Reading a minibinder interface on a Vibrio GIY-YIG protein

The binder covers a mixed surface on a GIY-YIG domain-containing protein from Vibrio mangrovi. A strand near the target's N-terminus offers phenylalanines, a short helix beside it offers leucines, and the surrounding loops and turns add glycine, alanine and serine. All structures and binding effects here are computed estimates, which only experiments could confirm.

Target sequence: MEMNKFDFMVNGAEISSPSPAIYCLVSMNPRCIYIGQTNSKLGVLGRFSQHLSETSSNTFKQRIRTLFNYDEYTYDSIHGTYFSLPNRECFTSSASDYREAIEGLVQSELISIAAQKKFIVVSRVSKNRLCEQSEIKTLSQAVVEKFGKFLRCF

Starting binder sequence: MRRKPTEEELKMAYEVLKLARIIAGGDSEESKRSFKELYENVLKQMGITDEEYIKYYKKVKAEQ

A model of the two together, with the target as the first chain:
């Protein structure tokens, strides 16, 4: 049994508090990653829990079941990381369009990096016009660098 | 005046804290400290008291 790996121990209180973030969940069997965004009250911890539970918001499980034709999927081999976004209204807004712009760029840019480690990116959002802004591009590049380094551990 | 948590809120706390236990890891003092920090912070963010959560936790374990 492969141990679960999360890089949250140093930032425990941060991961369970409201904060705008881009996150990455990694499954080893099947080898796939889910890139998403959140500003939930329980932070990245809360969103990961939703993905790992049997609720209708468990999009990661749903994508795995559909893409890999699994009837049952367990999280014994799940790993995760995240990138905190600036705590400004455009990133904390319930509209989520700024977070989604970064999410979409990161999903697109990680496809080839993930493939080098035989991971499939199973999450996608449509790009929106905010993807053209320089701050969005710069933040997306920083996220890709962090998640790329994380993926090299597998 | 603080209202009591709903069963849905208590179930959410239960699921989140299951993941927190996994993240905190084993029985080392560092792991225990990490889980305690997550536990306290999750309950604080949700407005759930330790007593309310423990009552729910015992109910769930008795039903399993």
């Amino acid at each position: 049994m492969e141990m679960n790996k999360f890089d949250f121990m140093v930032n425990g209180a941060e991961i369970s508090s409201p904060s705008p973030a881009i996150y990455c969940l990694v499954s080893m069997n099947p080898r796939c990653i889910y890139i998403g965004q959140t500003n939930s009250k329980l932070g990245v911890l809360g969103r990961f829990s939703q993905h790992l539970s049997e609720t209708s918001s468990n999009t990661f499980k749903q994508r795995i079941r559909t893409l890999f034709n699994y009837d049952e999927y367990t999280y014994d081999s799940i790993h995760g990381t995240y990138f905190s976004l600036p705590n400004r209204e455009c990133f904390t807004s319930s509209a989520s369009d700024y977070r989604e712009a970064i999410e979409g760029l990161v999903q697109s840019e990680l496809i080839s990096i993930a493939a080098q480690k035989k991971f499939i990116v199973v999450s996608r959002v449509s790009k929106n016009r905010l993807c053209e802004q320089s701050e969005i591009k710069t933040l997306s590049q920083a996220v890709v660098e962090k998640f790329g380094k994380f993926l090299r551990c597998f | 005046m603080r209202r009591k948590p709903t069963e849905e809120e208590l179930k959410m706390a239960y699921e989140v804290l299951k993941l927190a236990r996994i993240i905190a890891g084993g029985d080392s003092e560092e792991s225990k400290r990490s889980f305690k920090e997550l536990y306290e912070n999750v309950l604080k963010q949700m407005g759930i008291t330790d007593e309310e959560y423990i009552k729910y936790y015992k109910k769930v374990k008795a039903e399993q």

The 64-residue binder meets this surface with two helices. On helix 1, Val16, Leu19 and Ala20 gather around target Leu45, while Leu19 and Ile23 reach the phenylalanines. On helix 2, Asn41 hydrogen-bonds to target Ser16 and Ser17. Every mutation is in the binder, and each mutant is made from and compared with the current lead, initially the starting design.

What does A24L + Q45M do? Binder Ala24, on helix 1, has no steady target contact, and Gln45, on helix 2, rests against target Leu42.

Prediction: The pair is expected to hurt badly, and the mutant cannot be placed reliably on the target. Leucine adds bulk and methionine removes a polar amide, but their effects cannot be separated here. Neither is kept.

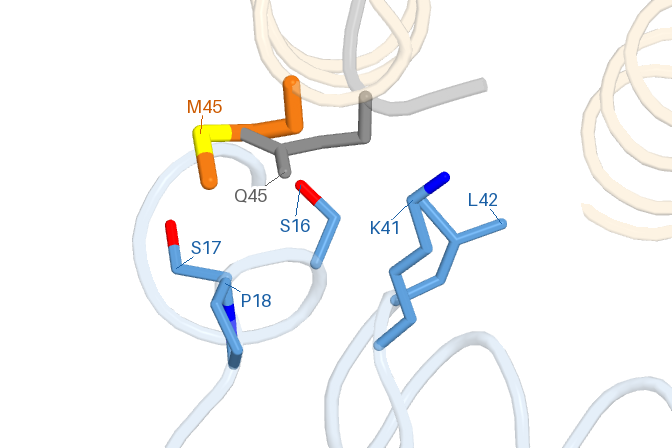
Q45M near target Ser17, Pro18, Lys41 and Leu42, with the old side chain gray, the new one orange and target residues blue. Here and below, any dashes link polar atoms that lie close in one sampled model; only those that persist from model to model count as bonds in the text.

How does E15Q fare, given that binder Glu15, on helix 1, forms a backbone hydrogen bond with target Ser49?

Prediction: The modelled interaction gets stronger, and this mutant becomes the current lead. Gln15 keeps the same hydrogen bond, so the contacts do not explain the gain. The mutation removes a negative charge with little change in shape, which may matter in this setting.

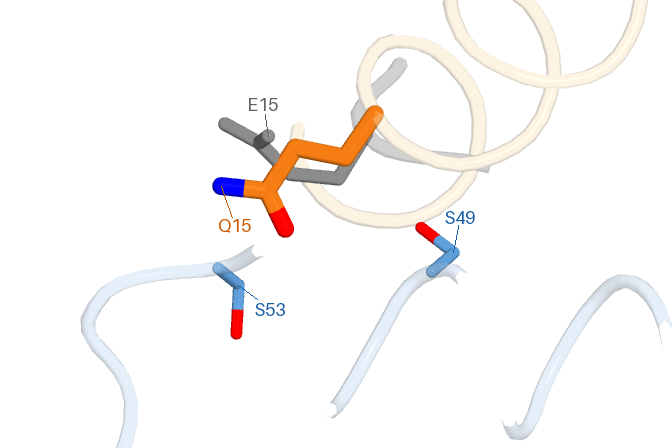
E15Q beside target Ser49 and Ser53.

Binder Ile22, on helix 1, lies against target Asn4. What follows from I22K?

Prediction: The effect is computed to be strongly negative. Lys22 finds no steady partner, and a hydrogen bond from binder Gln45 to target Ser17 also disappears. A flexible, charged chain probably replaces the compact isoleucine poorly at this edge of the site. Ile22 stays.

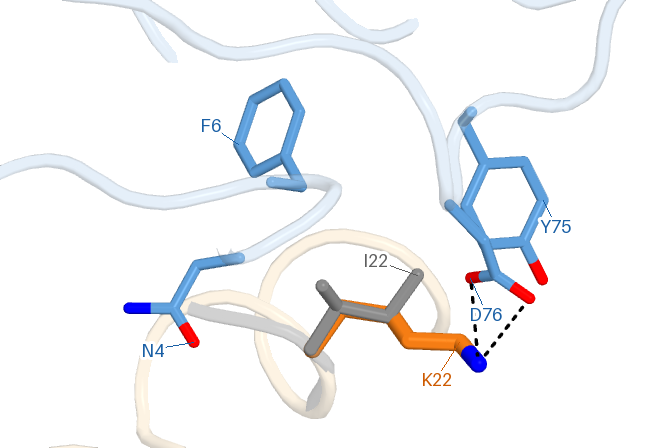
I22K with target Asn4, Phe6, Tyr75 and Asp76.

What happens with M46F, where the methionine on binder helix 2 touches target Leu42?

Prediction: The modelled interaction gets much weaker, with no dependable bound arrangement, so Met46 remains. Both residues are hydrophobic, but methionine can bend around a neighbour, whereas a rigid ring may not fit the same space.

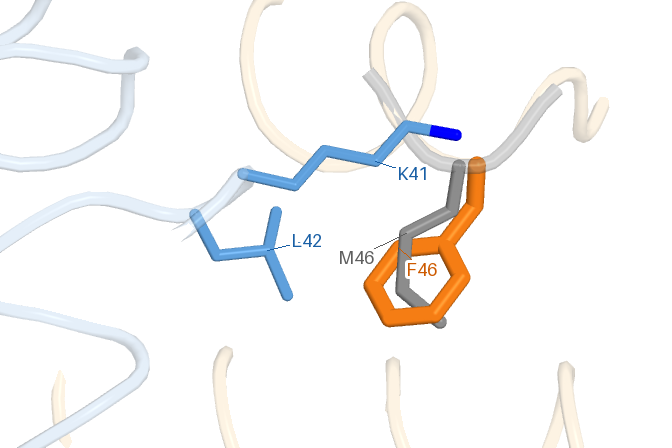
M46F next to target Lys41 and Leu42.

In the current lead, binder Ala24 only grazes target Val10. What is the effect of A24M?

Prediction: A large negative effect is predicted, and the binder's position becomes uncertain. Both mutants that enlarge Ala24 have now behaved this way, suggesting little room there, whether against the target or within the binder. Bulk at this position could account for the earlier double mutant without Q45M being at fault. Alanine is retained.

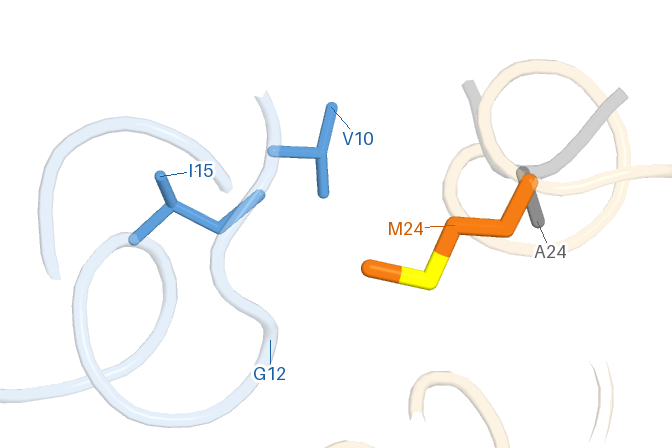
A24M near target Val10, Gly12 and Ile15.

Binder Leu38, on helix 2, contacts target Val10, Gly12 and Ile15. How does L38M compare?

Prediction: The modelled interaction is essentially unchanged, and the current lead stands. Met38 keeps Gly12 and Ile15 and trades Val10 for target Ser16 and Leu45. Binder Glu37 picks up target Ala13, and Asn41 shifts its backbone hydrogen bond from Ser16 to Ala13. Meanwhile binder Ile22 leaves Asn4, and Gln45 loses its bond to Ser17. The gains and losses seem to cancel.

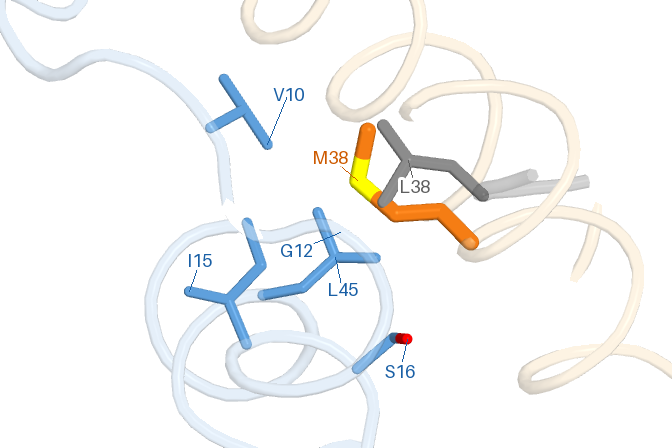
L38M among target Val10, Gly12, Ile15, Ser16 and Leu45.

What does V16I do? Binder Val16, on helix 1, sits against target Leu45 and Ser49 and shares a backbone hydrogen bond with the serine.

Prediction: This small addition is expected to hurt greatly. Ile16 keeps those contacts and also reaches target Gly46, but binder Gln45 loses its hydrogen bond to target Ser17. The extra methylene may crowd the target helix and shift the binder, so an added contact need not mean a better fit. Val16 stays.

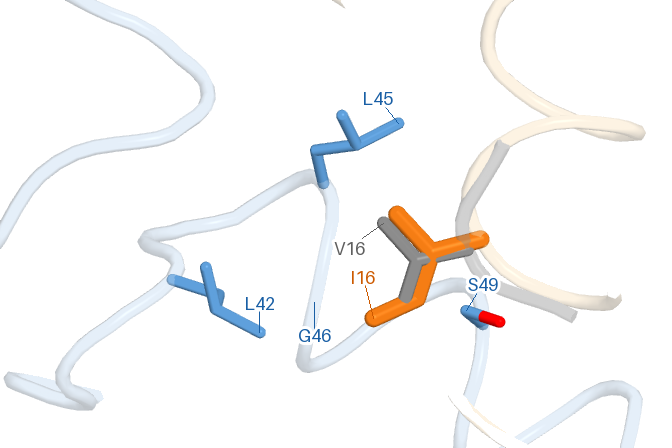
V16I facing target Leu42, Leu45, Gly46 and Ser49.

On binder helix 2, Ser34 touches target Val10, while Leu38 touches Val10, Gly12 and Ile15. What comes of S34L + L38M?

Prediction: The predicted effect is positive, and both mutations enter the current lead. Leu34 covers target Gly12 and Ala13, while Met38 meets Ala13 and Ser16. Elsewhere, binder Leu19 moves from target Phe6 to Phe8, Ile23 gains Val10 and Glu37 gains Ala13, while Val16 and Ile22 lose their contacts with Ser49 and Asn4, respectively.

Because L38M alone was neutral, S34L probably makes the difference, although it may depend on the methionine. Glycine and alanine leave an exposed surface that leucine can plausibly cover better than serine.

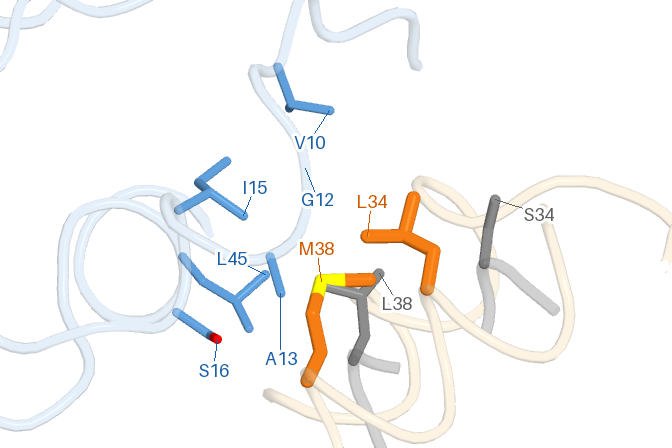
S34L + L38M with target Val10, Gly12, Ala13, Ile15 and Ser16.

Binder Ile22 now rests on target Phe6, and Met38 on Ala13 and Ser16. How does I22L + M38I turn out?

Prediction: A much weaker interaction is modelled, and both mutations are dropped. Leu22 still touches Phe6, but Ile38 retains only Ala13. Binder Ala20 loses target Leu45, although Asn41 gains a hydrogen bond to target Ser17. Isoleucine's shorter reach at position 38 could contribute, as could the altered branching at 22, but neither is tested alone.

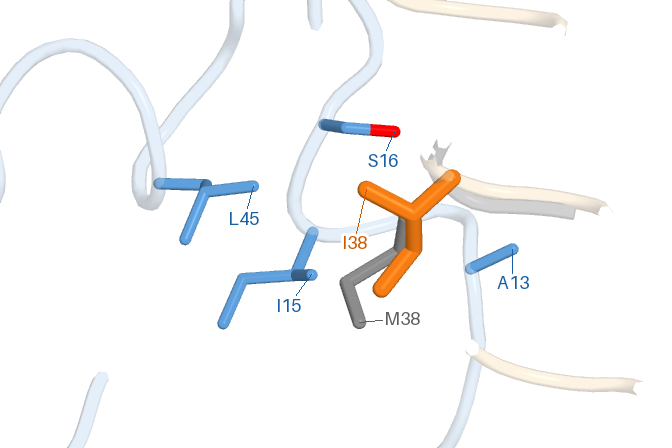
M38I near target Ala13, Ile15, Ser16 and Leu45.

What does I22K do in this background, where the isoleucine's partner is target Phe6?

Prediction: It is expected to hurt, though less sharply than before. Lys22 merely brushes target Asn4. Binder Ile23 gains Phe6, Val16 gains Ser49 and Met38 gains Gly12, but Leu19 loses Phe8, Ile23 loses Val10 and Leu34 loses Gly12. In both backgrounds lysine seems unable to supply isoleucine's nonpolar packing, and Ile22 is kept.

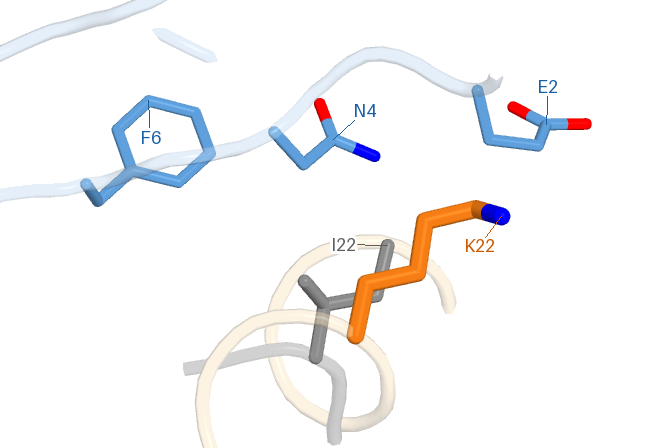
I22K with target Glu2, Asn4 and Phe6.

Binder Leu34 lies over target Gly12 and Ala13. What is the result of L34Q?

Prediction: The modelled interaction gets weaker, so leucine stays. Gln34 touches Gly12 and hydrogen-bonds to its backbone but gives up Ala13. Binder Ile23 loses target Val10, while Val16 gains Ser49 and Ile22 gains Met3. A hydrogen bond that competes with water apparently does not repay the lost hydrophobic cover.

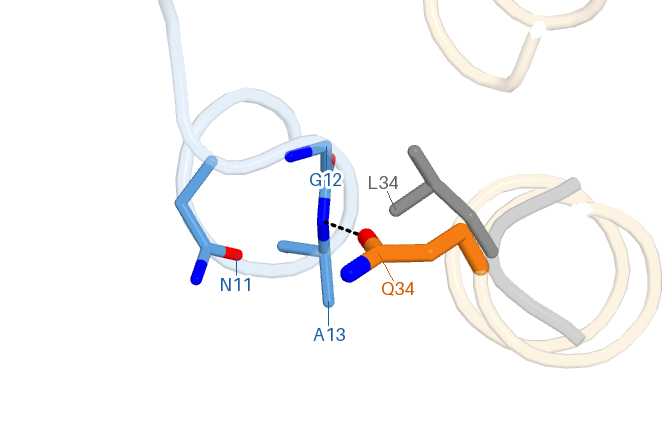
L34Q beside target Asn11, Gly12 and Ala13.

What about A20R, at a helix 1 position where the binder's alanine contacts target Leu45?

Prediction: The predicted effect is severely negative, and no trustworthy complex emerges. A methyl group reaches Leu45 here, which implies a close approach. Arginine would probably force both bulk and charge into that nonpolar space. Ala20 remains.

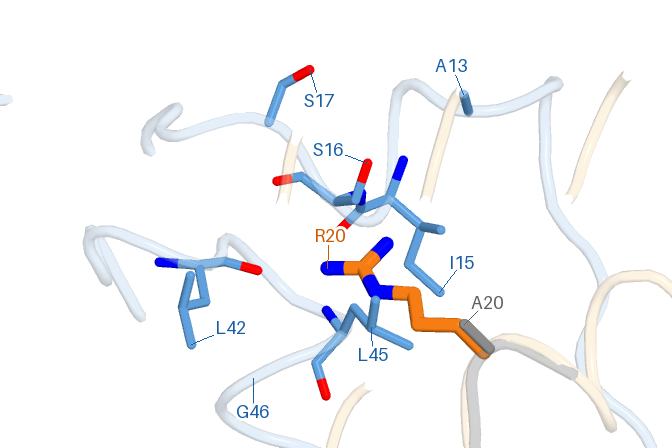
A20R laid onto the earlier design's pose, near target Ile15, Ser16, Leu42 and Leu45.

Binder Gln15 now makes only glancing contact with target Ser49. What does the reversal Q15E do?

Prediction: No appreciable change is expected, and Gln15 is carried forward. Glu15 touches Ser49 just as lightly. The earlier advantage of glutamine therefore seems to depend on context, and it does not establish a general dislike of negative charge here.

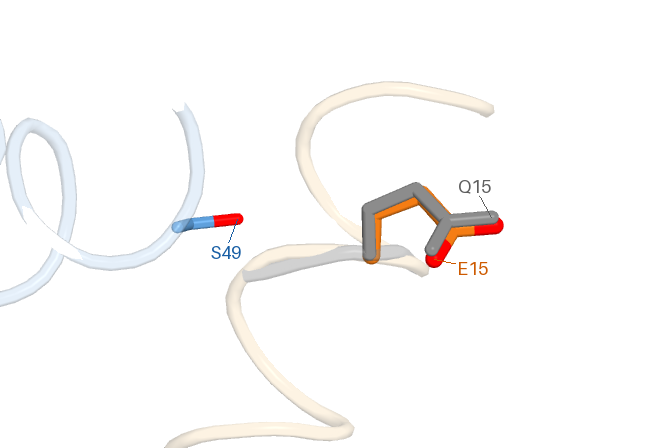
Q15E next to target Ser49.

Binder Asn41, on helix 2, hydrogen-bonds to target Ser16. How does N41F fare?

Prediction: The mutation is expected to hurt and is set aside. Phe41 spreads across target Ser16, Ser17, Pro18 and Leu42 but cannot form the side-chain hydrogen bond. Binder Leu34, Glu37 and Met38 all lose target Ala13, although Met38 gains Ile15 and Leu45 and Val16 gains Ser49. The ring may displace helix 2 while leaving the serines without a polar partner.

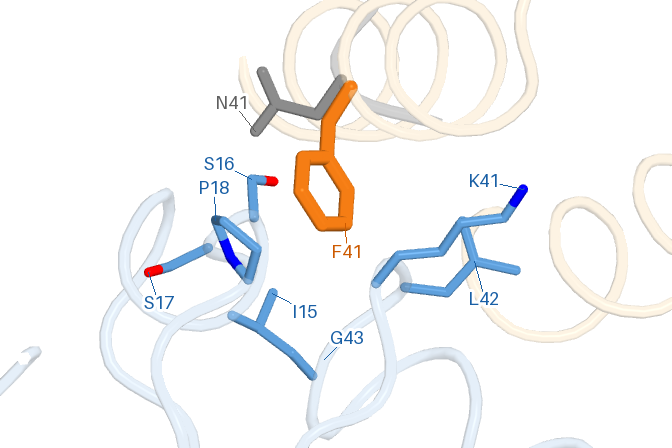
N41F with target Ser16, Ser17, Pro18 and Leu42.

What follows from M12W? Binder Met12, on helix 1, scarcely reaches target Leu42 in the current lead.

Prediction: The mutation is expected to help, and this mutant takes over as the current lead. Trp12 lies against target Ser49 and Gln50, with no other contact changes. There is apparently room at this rim of the interface for a broad ring to cover helix surface that methionine left unused.

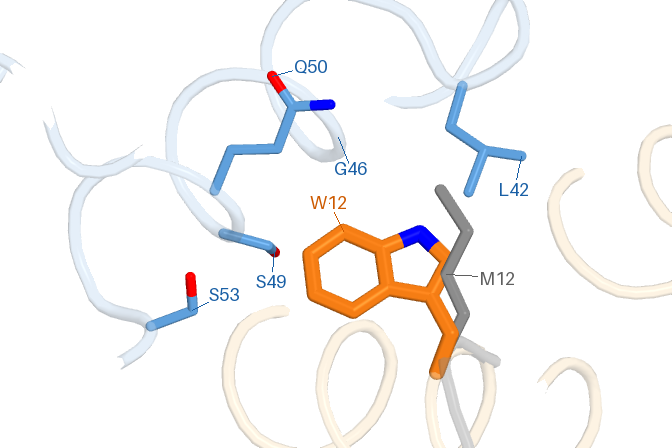
M12W near target Leu42, Gly46, Ser49, Gln50 and Ser53.

Binder Ile23, on helix 1, contacts target Phe8 and Val10, while Val42, on helix 2, lightly touches Ser16, Leu42 and Leu45. What does I23P + V42T do?

Prediction: The modelled interaction weakens drastically and loses any well-defined geometry, so neither mutation is kept. Proline could disrupt helix 1 and remove hydrophobic contact, while threonine puts a hydroxyl near nonpolar residues. Their shares cannot be separated.

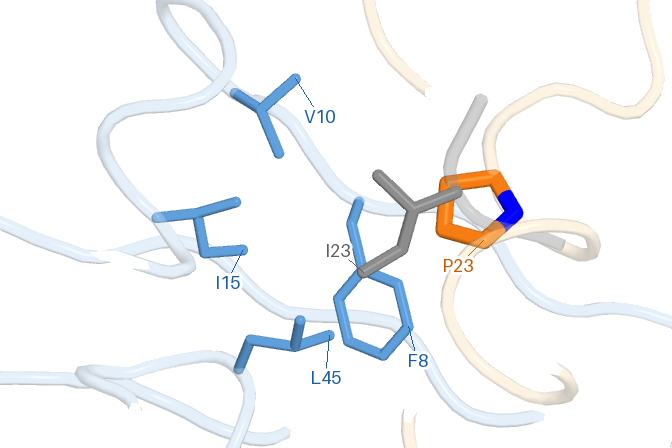
I23P laid onto the earlier design's pose, with target Phe8, Val10, Ile15 and Leu45.

The best design overall carries M12W + E15Q + S34L + L38M. It is predicted to bind far better than the start, with a confidently modelled interface.

Final binder sequence: MRRKPTEEELKWAYQVLKLARIIAGGDSEESKRLFKEMYENVLKQMGITDEEYIKYYKKVKAEQ

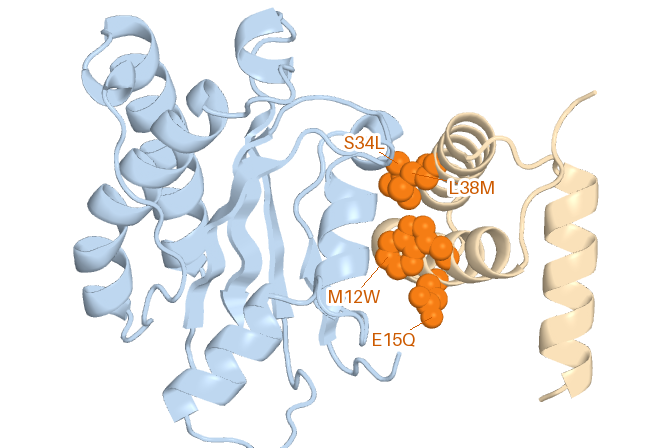
The whole final complex, with the target pale blue, the binder pale orange and side chains that differ from the start as orange spheres.

The predictions favor a closely fitted hydrophobic face on binder helix 1. Leu19, never mutated here, is central and touches target Phe8, Leu45, Phe48, Ser49 and Leu52. Beside it, compact Val16 meets target Leu42 and Leu45, and small Ala20 meets Leu45. Ile22 and Ile23 provide nonpolar cover for target Phe6, Phe8 and Val10. At the rim, position 12 benefits from tryptophan against target Ser49 and Gln50, while position 15 accepts glutamine or glutamate once helix 2 is revised.

On helix 2, the predictions favor leucine at 34 over target Gly12 and Ala13, paired with flexible methionine at 38 against Ala13, Ile15 and Ser16. Position 41 suits a small polar side chain that can hydrogen-bond to target Ser16 and Ser17. Binder Glu37 adds contact with Ala13, Gln45 meets Pro18, Lys41 and Leu42 and forms a backbone hydrogen bond with Lys41, and Met46 rests on Leu42.

The same predictions argue against extra bulk at binder positions 16, 20 and 24, lysine at 22, glutamine at 34 and phenylalanine at 41 or 46. Proline at 23 is also suspect, though it is only tested in a pair. Overall, they favor adding hydrophobic cover at the open edges while preserving the close fit in the middle.